Q: The target is MobB protein from Nostocales, with this sequence: MEITNNLTKRTKSIKVYLFENEKATIEEKAAATGVTASEYLRSCGLKRVLATKPSADVVTIRSAAGMAKSELMMLLHLVKETGHPQLAQPVEKAIAQVDKTIAVAFNMPLD

The starting minibinder has this one: MSEKDEKEEEEEEENAIAKFLIKTLKYLLRKLKPVIKRNSNNPEYKEFVQTLEKLYDEVVELLKKVIEEFGFDEFDEFDN

Here is the predicted structure of the unmutated complex.
Amino acid sequence: MEITNNLTKRTKSIKVYLFENEKATIEEKAAATGVTASEYLRSCGLKRVLATKPSADVVTIRSAAGMAKSELMMLLHLVKETGHPQLAQPVEKAIAQVDKTIAVAFNMPLD
Amino acid sequence: MSEKDEKEEEEEEENAIAKFLIKTLKYLLRKLKPVIKRNSNNPEYKEFVQTLEKLYDEVVELLKKVIEEFGFDEFDEFDN
Repeated sequence: MEITNNLTKRTKSIKVYLFENEKATIEEKAAATGVTASEYLRSCGLKRVLATKPSADVVTIRSAAGMAKSELMMLLHLVKETGHPQLAQPVEKAIAQVDKTIAVAFNMPLD
Repeated sequence: MSEKDEKEEEEEEENAIAKFLIKTLKYLLRKLKPVIKRNSNNPEYKEFVQTLEKLYDEVVELLKKVIEEFGFDEFDEFDN
């Protein structure tokens, strides 16, 4: 009795566009290990962890925080020019935290 | 004579700015909460989540102060 979880034929593919030198290098590395370029790329891709692009969540937060910053700066200007000076510090504190949030979101994990 | 009318118009403009800010901050909170929850178990995002939690808390506190300062007890419309 054979029990394998990989007897099913692979039916999905990904196109990889390469410069000529990149293709040659990948083909050389695959040949050196005795596998096809497809097997080589699949193995490397399944094992390697690259630095991830910002997720949709990170993009969403950068956008919402940016909109909030614009409105906070408008309110800060208003409260400094009018009769609401007690809001100036809380608004400035919120702007600083928004700026920190955007910076963390943009440069993860560079804090 | 028109000084009273100008002050009422200025107050109306201030209230409009504050109401729009409240709407924008509530939008930010609505986006923050699910992002925090989805990512709270991802150690690669730990600092991001902690930053979002702090932002969430500070925005809530600012909202309370803005609502109190401008006298907006009627914010059911802004809760939706």

A: Every verdict on binding here comes from scoring the interface of a predicted structure, so structures and outcomes alike are computed, not measured.

Q: The first round is K65M. The binder's Lys65, in its second helix, rests against the target's Pro90. What happens?

A: Predicted affinity increases, and this becomes the working design. Met65 lies against the same proline, and an uncharged, flexible side chain probably suits that nonpolar ring better than lysine does.

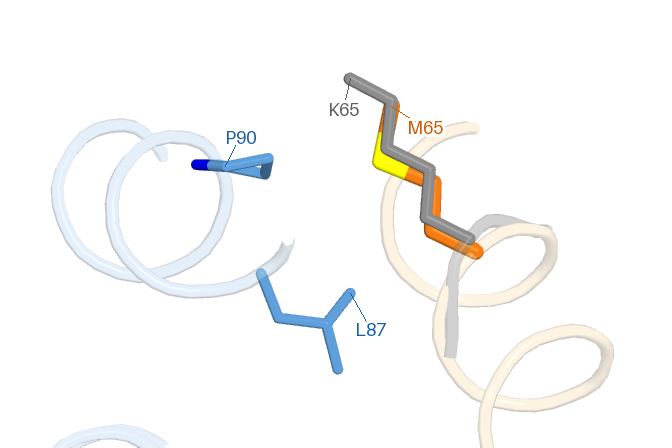
K65M is shown with the old side chain in gray, the new one in orange, and the target's Leu87 and Pro90 in blue. Here and below, any dashes link polar atoms that lie close in one sampled model; the discussion ignores those that don't recur across predictions.

Q: In the binder's first helix, Leu28 touches the target's Ala64. How does L28I fare?

A: It is far inferior by the score. Ile28 meets the target's Ala68 and Leu72 instead, and contacts rearrange along the helix. Isoleucine branches right beside the backbone, which may fit poorly where two helices lie close together.

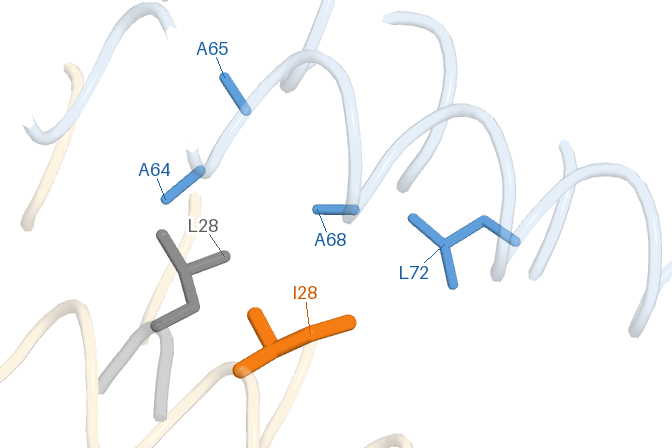
L28I appears beside the target's Ala64, Ala65, Ala68 and Leu72.

Q: The binder's Asn39 hydrogen-bonds to the target's Asp57. What does N39A do?

A: Predicted affinity decreases. Ala39 only grazes the target's Ile61, and its methyl group cannot form a hydrogen bond, so losing the link to the aspartate is a likely cause.

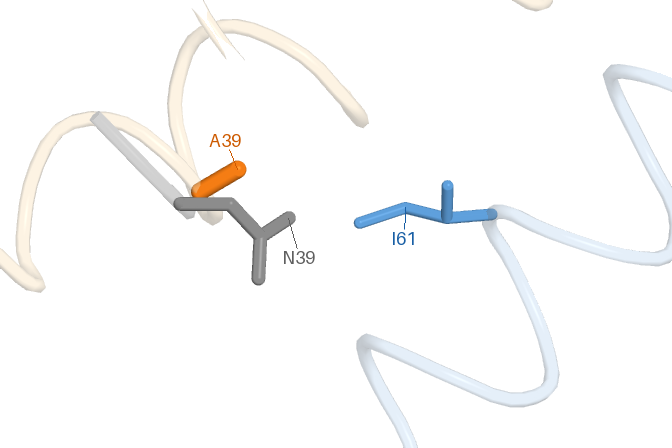
N39A is shown near the target's Ile61, with the old binder laid onto the new pose.

Q: What about T51E+K54E, in the second helix? The binder's Thr51 has a backbone hydrogen bond to the target's Gln97 and lies against its Lys100 and Thr101, while the binder's Lys54 leans on that same glutamine.

A: The pair is inferior by the score. Glu51 keeps the old contacts and adds, on the target, a hydrogen bond to Gln97, a salt bridge to Lys100 and contact with Val104. Glu54 hardly reaches the glutamine. Partly burying a charge may cost more than the new bonds repay, but this round cannot separate the swaps.

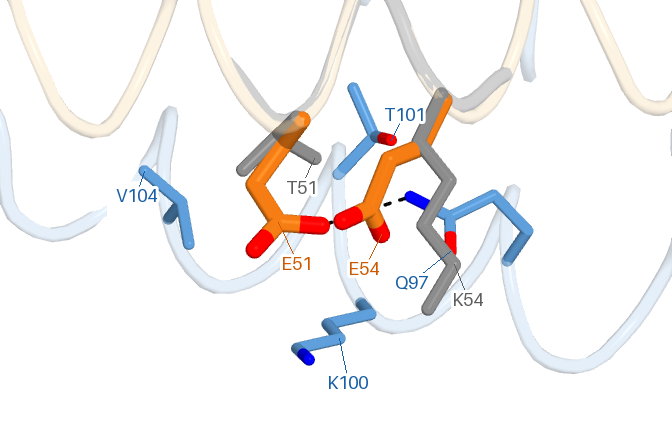
T51E+K54E is drawn with the target's Gln97, Lys100, Thr101 and Val104.

Q: Next is K31R+K46A. The binder's Lys31 lies along the target's Thr60 and Ala64, and its own Lys46, in the second helix, has no lasting contact with the target. What is the result?

A: Predicted affinity decreases. Arg31 touches the same residues and Ala46 stays clear, while a hydrogen bond from the binder's Tyr45 to the target's Ser55 disappears. The contacts do not show which swap is responsible.

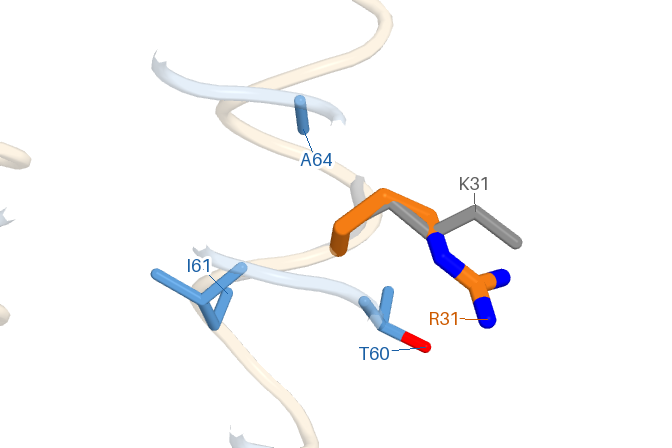
K31R is seen against the target's Thr60, Ile61 and Ala64.

Q: The binder's Leu55, midway along the second helix, sits among the target's Gln97, Val98 and Thr101. How does L55F compare?

A: Predicted affinity decreases sharply. Phe55 lands on the target's Lys100 and Val104, and the whole binder shifts. The ring is probably too bulky for the space that leucine fills.

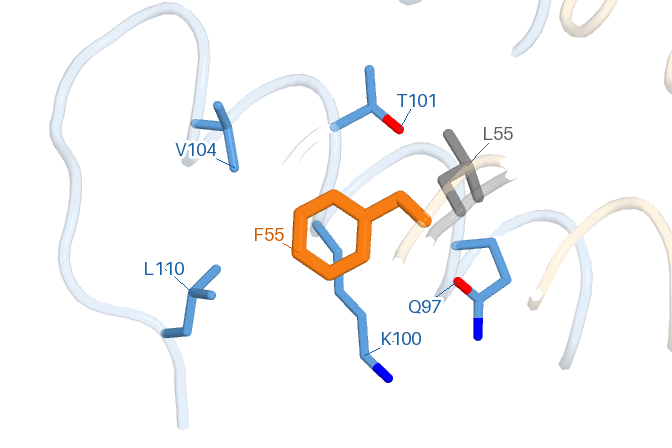
L55F is shown near the target's Gln97, Lys100, Thr101 and Val104, with the old binder overlaid on the new pose.

Q: And K54E alone, where the binder's Lys54 rests on the target's Gln97?

A: The score is essentially unchanged, so the working design still carries only K65M. Glu54 gains a hydrogen bond to the target's Gln97 and a salt bridge to its Lys100, perhaps worth little because water competes for such groups. This also suggests that the earlier pair suffers from T51E, alone or in combination.

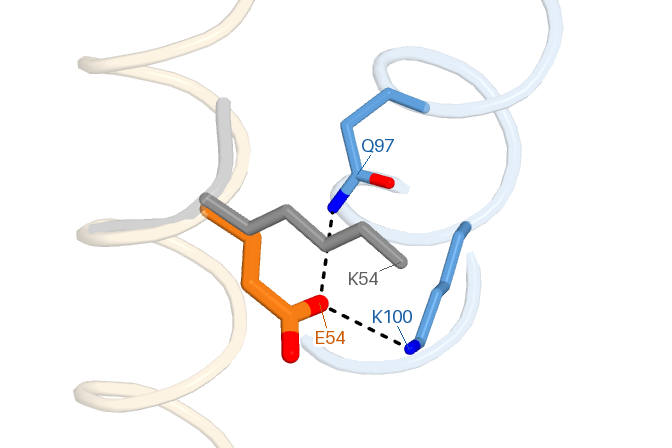
K54E appears with the target's Gln97 and Lys100.

Q: Late in the second helix, the binder's Glu69 hydrogen-bonds to the target's His84 and Gln86 and touches its Leu87. What comes of E69H?

A: By the score, it is far inferior. His69 keeps those partners, but the binder's first helix loses contacts with the target's Leu72, Met74 and Leu78. Since the hydrogen bonds survive, the missing negative charge or the ring's shape may be what matters.

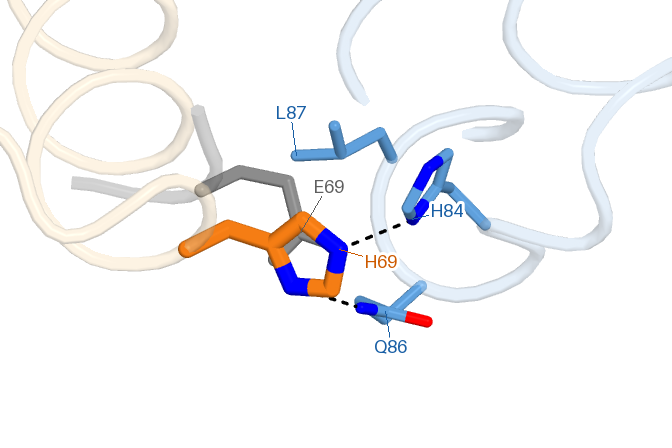
E69H is drawn beside the target's His84, Gln86 and Leu87.

Q: The binder's Leu25, in the first helix, only brushes the target's Ala68 and Leu72. What does L25N bring?

A: A decrease in predicted affinity. Asn25 makes similarly faint contact, now also with the target's Glu71, and the binder's Ile17 and Leu21 lose some nonpolar contacts. A polar amide that favors helices less than leucine may unsettle this stretch.

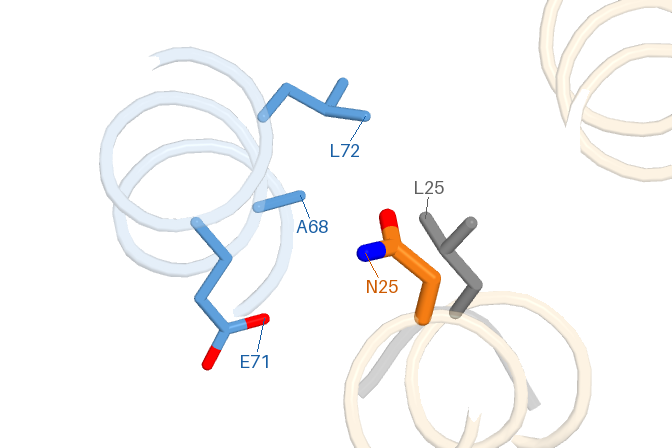
L25N is shown facing the target's Ala68, Glu71 and Leu72.

Q: Further along that helix, the binder's Val35 sits against the target's Asp57 and Ile61. How about V35S?

A: That swap is inferior by the score. Ser35 keeps both neighbors and hydrogen-bonds to the aspartate, but the binder's Phe48 loses touch with the target's Ile61. The added bond apparently cannot replace valine's nonpolar bulk.

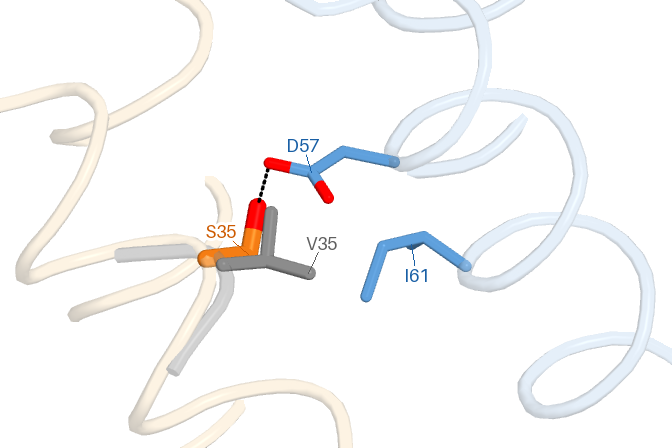
V35S appears next to the target's Asp57 and Ile61.

Q: N39A+E58D changes the binder's Asn39, bonded to the target's Asp57, and the binder's Glu58, which lies against the target's Lys93 and Gln97. Where does it land?

A: Predicted affinity decreases. Ala39 again gives up its hydrogen bond, Asp58 forms a salt bridge to the target's Lys93 and touches its Ala94, and the binder shifts. N39A is unfavorable alone and could account for this, with E58D failing to rescue it.

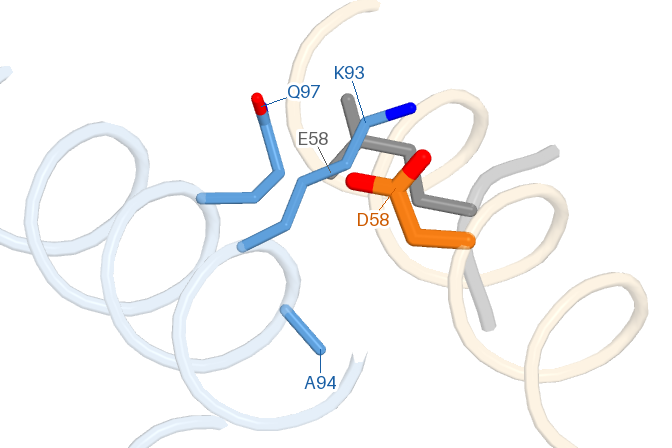
E58D is drawn with the target's Lys93, Ala94 and Gln97.

Q: The binder's Glu9, early in the first helix, makes no consistent contact with the target. What does E9N do?

A: Predicted affinity stays about level, and the swap is not kept. Asn9 is also away from the interface, which probably explains it.

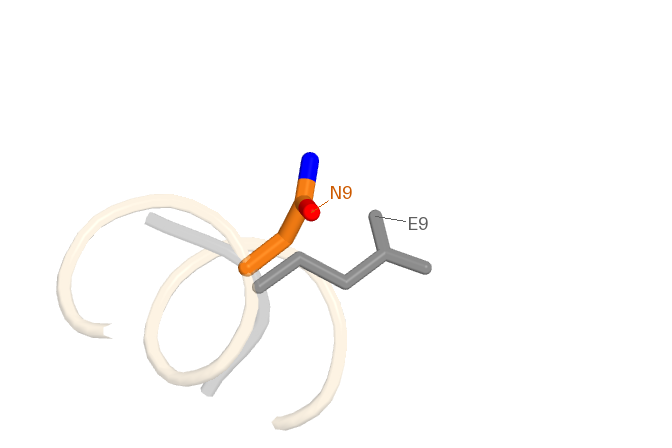
E9N is shown with no target residue close enough to draw.

Q: What about N39Q, at the binder asparagine that hydrogen-bonds to the target's Asp57?

A: The decrease in predicted affinity is large. Gln39 still makes the bond, but the binder sits differently, with contacts changing as far away as its Glu13 and Glu14. Taken with the alanine result, this suggests that the site needs both the amide and asparagine's shorter reach.

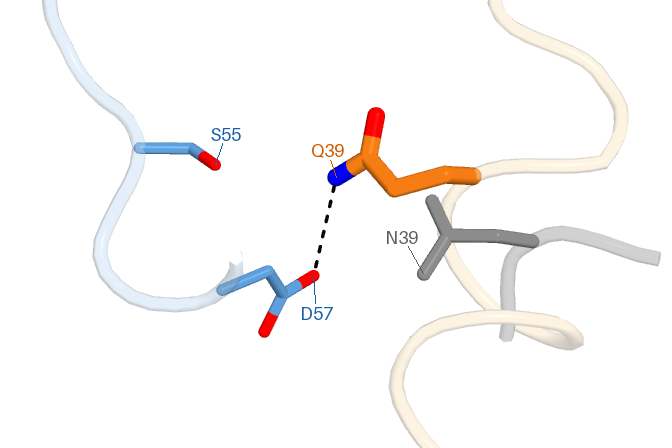
N39Q is seen beside the target's Ser55 and Asp57.

Q: Next is L28F+K31I. The binder's Leu28 and Lys31 both touch the target's Ala64, and the lysine also touches the target's Thr60. How does the pair do?

A: It is superior by the score, so the working design becomes L28F+K31I+K65M. Phe28 spreads over the target's Ala64, Ala65 and Ala68, and Ile31 stays on Ala64. The binder's Leu25 also settles against the target's Ala68 and Glu71. Small alanines plausibly leave room for a large side chain, though neither swap can take the credit alone.

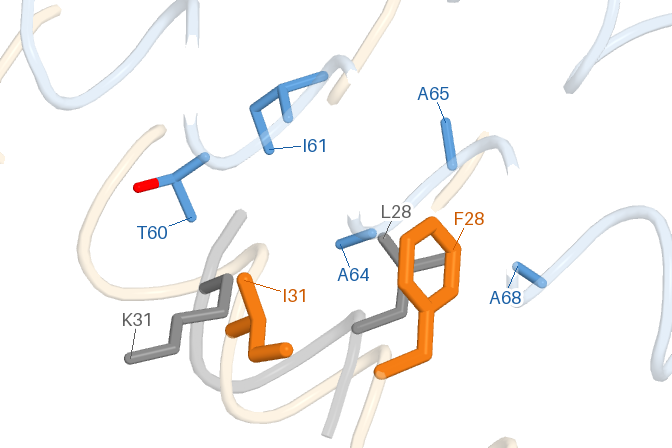
L28F+K31I is shown against the target's Thr60, Ile61, Ala64, Ala65 and Ala68.

Q: F28L+E44D changes the binder's Phe28, on those alanines, and its Glu44, a loop residue with no stable target contact. What follows?

A: Predicted affinity decreases. Leu28 reaches only the target's Ala64, the binder's Leu25 loses its added contacts, and Asp44 just skims the target's Met108. Reduced coverage of the alanines seems the likelier cause, although E44D is not ruled out.

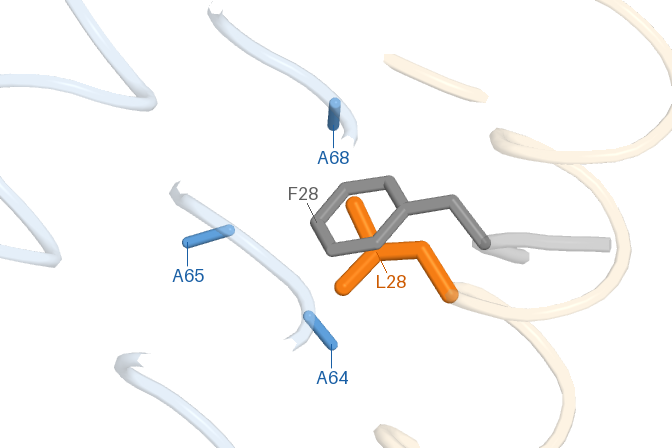
F28L appears over the target's Ala64, Ala65 and Ala68.

Q: The binder's Leu25 now touches the target's Ala68, Glu71 and Leu72, and the binder's Lys54 still meets the target's Gln97. What of L25I+K54H?

A: It roughly ties with the working design and is not carried forward. Ile25 holds on to the target's Glu71 and Leu72, while His54 scarcely meets the glutamine. Unlike asparagine, isoleucine keeps position 25 nonpolar, which may be enough.

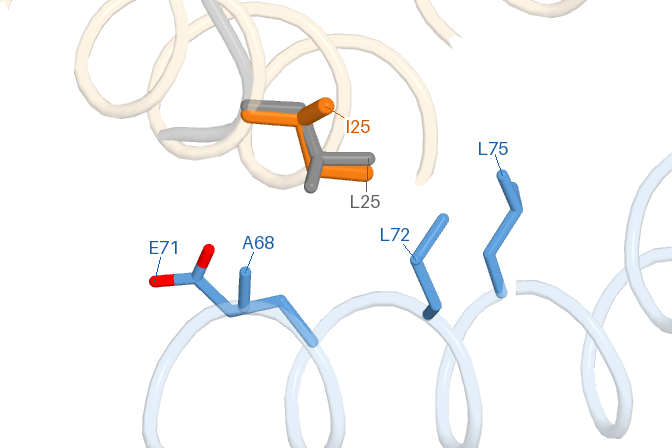
L25I is drawn with the target's Ala68, Glu71, Leu72 and Leu75.

Q: How does L32I+E69D compare? The binder's Leu32 lightly touches the target's Ile61, and the binder's Glu69 engages the target's His84, Gln86 and Leu87.

A: There is no real change in predicted affinity, and the working design stands. Ile32 rests on the target's Ile61, and Asp69 keeps the hydrogen bonds to the target's His84 and Gln86. Set beside the histidine result, this suggests that an acidic group matters more there than its exact reach.

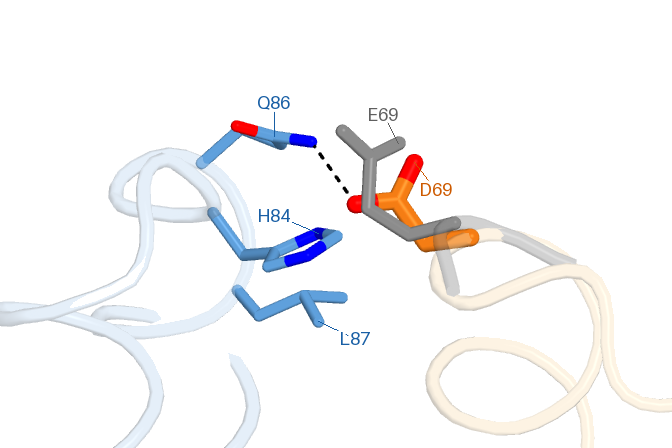
E69D is shown near the target's His84, Gln86 and Leu87.

Q: And F28K, replacing the binder's ring over the target's Ala64, Ala65 and Ala68?

A: The score holds about steady, and Phe28 stays. Lys28 runs along the target's Ala64 and Met67 and forms a salt bridge with its Glu71, which also gains a hydrogen bond from the binder's Thr24. A ring therefore seems optional, since a long chain ending in a positive charge may compensate.

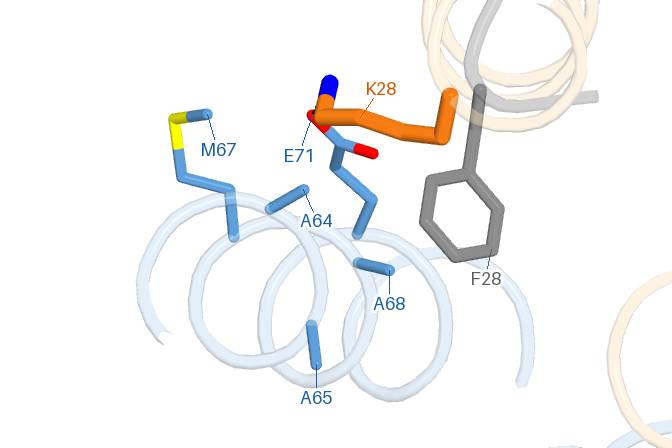
F28K appears with the target's Ala64, Ala65, Met67, Ala68 and Glu71.

Q: The binder's Arg38 forms a salt bridge with the target's Asp57, and the binder's Leu52 touches the target's Ile61. What does R38F+L52F do?

A: Predicted affinity decreases steeply. Phe38 finds no lasting partner, while Phe52 touches the target's Ile61 and Thr101. The salt bridge is gone, and the binder's Val35 and Asn39 also let go of the aspartate. Losing that cluster is a likely cause, though crowding by Phe52 could contribute.

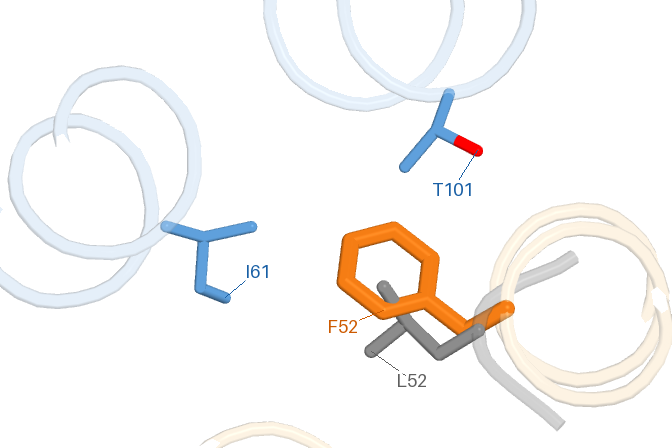
L52F is seen beside the target's Ile61 and Thr101.

Q: Which design is best overall?

A: The one carrying L28F+K31I+K65M. It is superior to the start by the score, and its interface is predicted with confidence.

Its sequence is: MSEKDEKEEEEEEENAIAKFLIKTLKYFLRILKPVIKRNSNNPEYKEFVQTLEKLYDEVVELLKMVIEEFGFDEFDEFDN

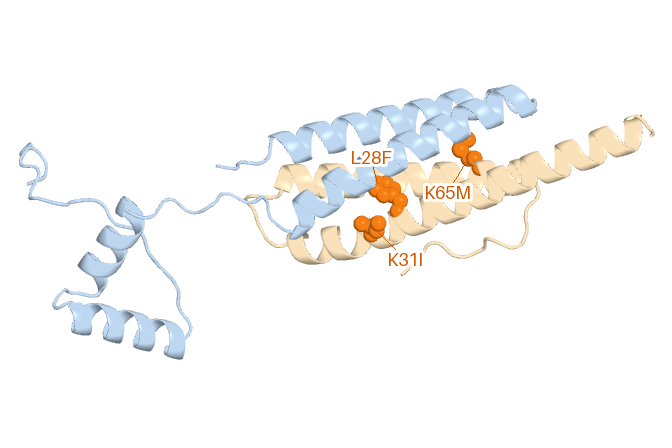
The whole final complex is shown with the target in pale blue, the binder in pale orange, and side chains that differ from the start as orange spheres.

Q: So what does this target want from a binder?

A: The predictions favor two helices with a nonpolar face and polar anchors at either end. At one end, the target's Asp57 pairs with the binder's Asn39 and probably benefits from its Arg38. At the other, the target's His84 and Gln86 suit an acidic residue at binder position 69.

Between them, the binder does best with nonpolar residues at 25 and 35, leucine at 55 and methionine at 65. Position 28 favors a far-reaching side chain, either phenylalanine over the target's alanines or lysine extending to its Glu71, both seen alongside the binder's Ile31. The binder's Leu21, Phe48 and Leu62 also line the modelled interface, though no swap tests them.

The predictions argue against isoleucine at 28, a ring at 55, histidine at 69, small polar residues at 25 or 35, a shorter or longer side chain at 39, and probably glutamate at 51. An extra hydrogen bond or salt bridge does not by itself raise predicted affinity, so fit appears to come first.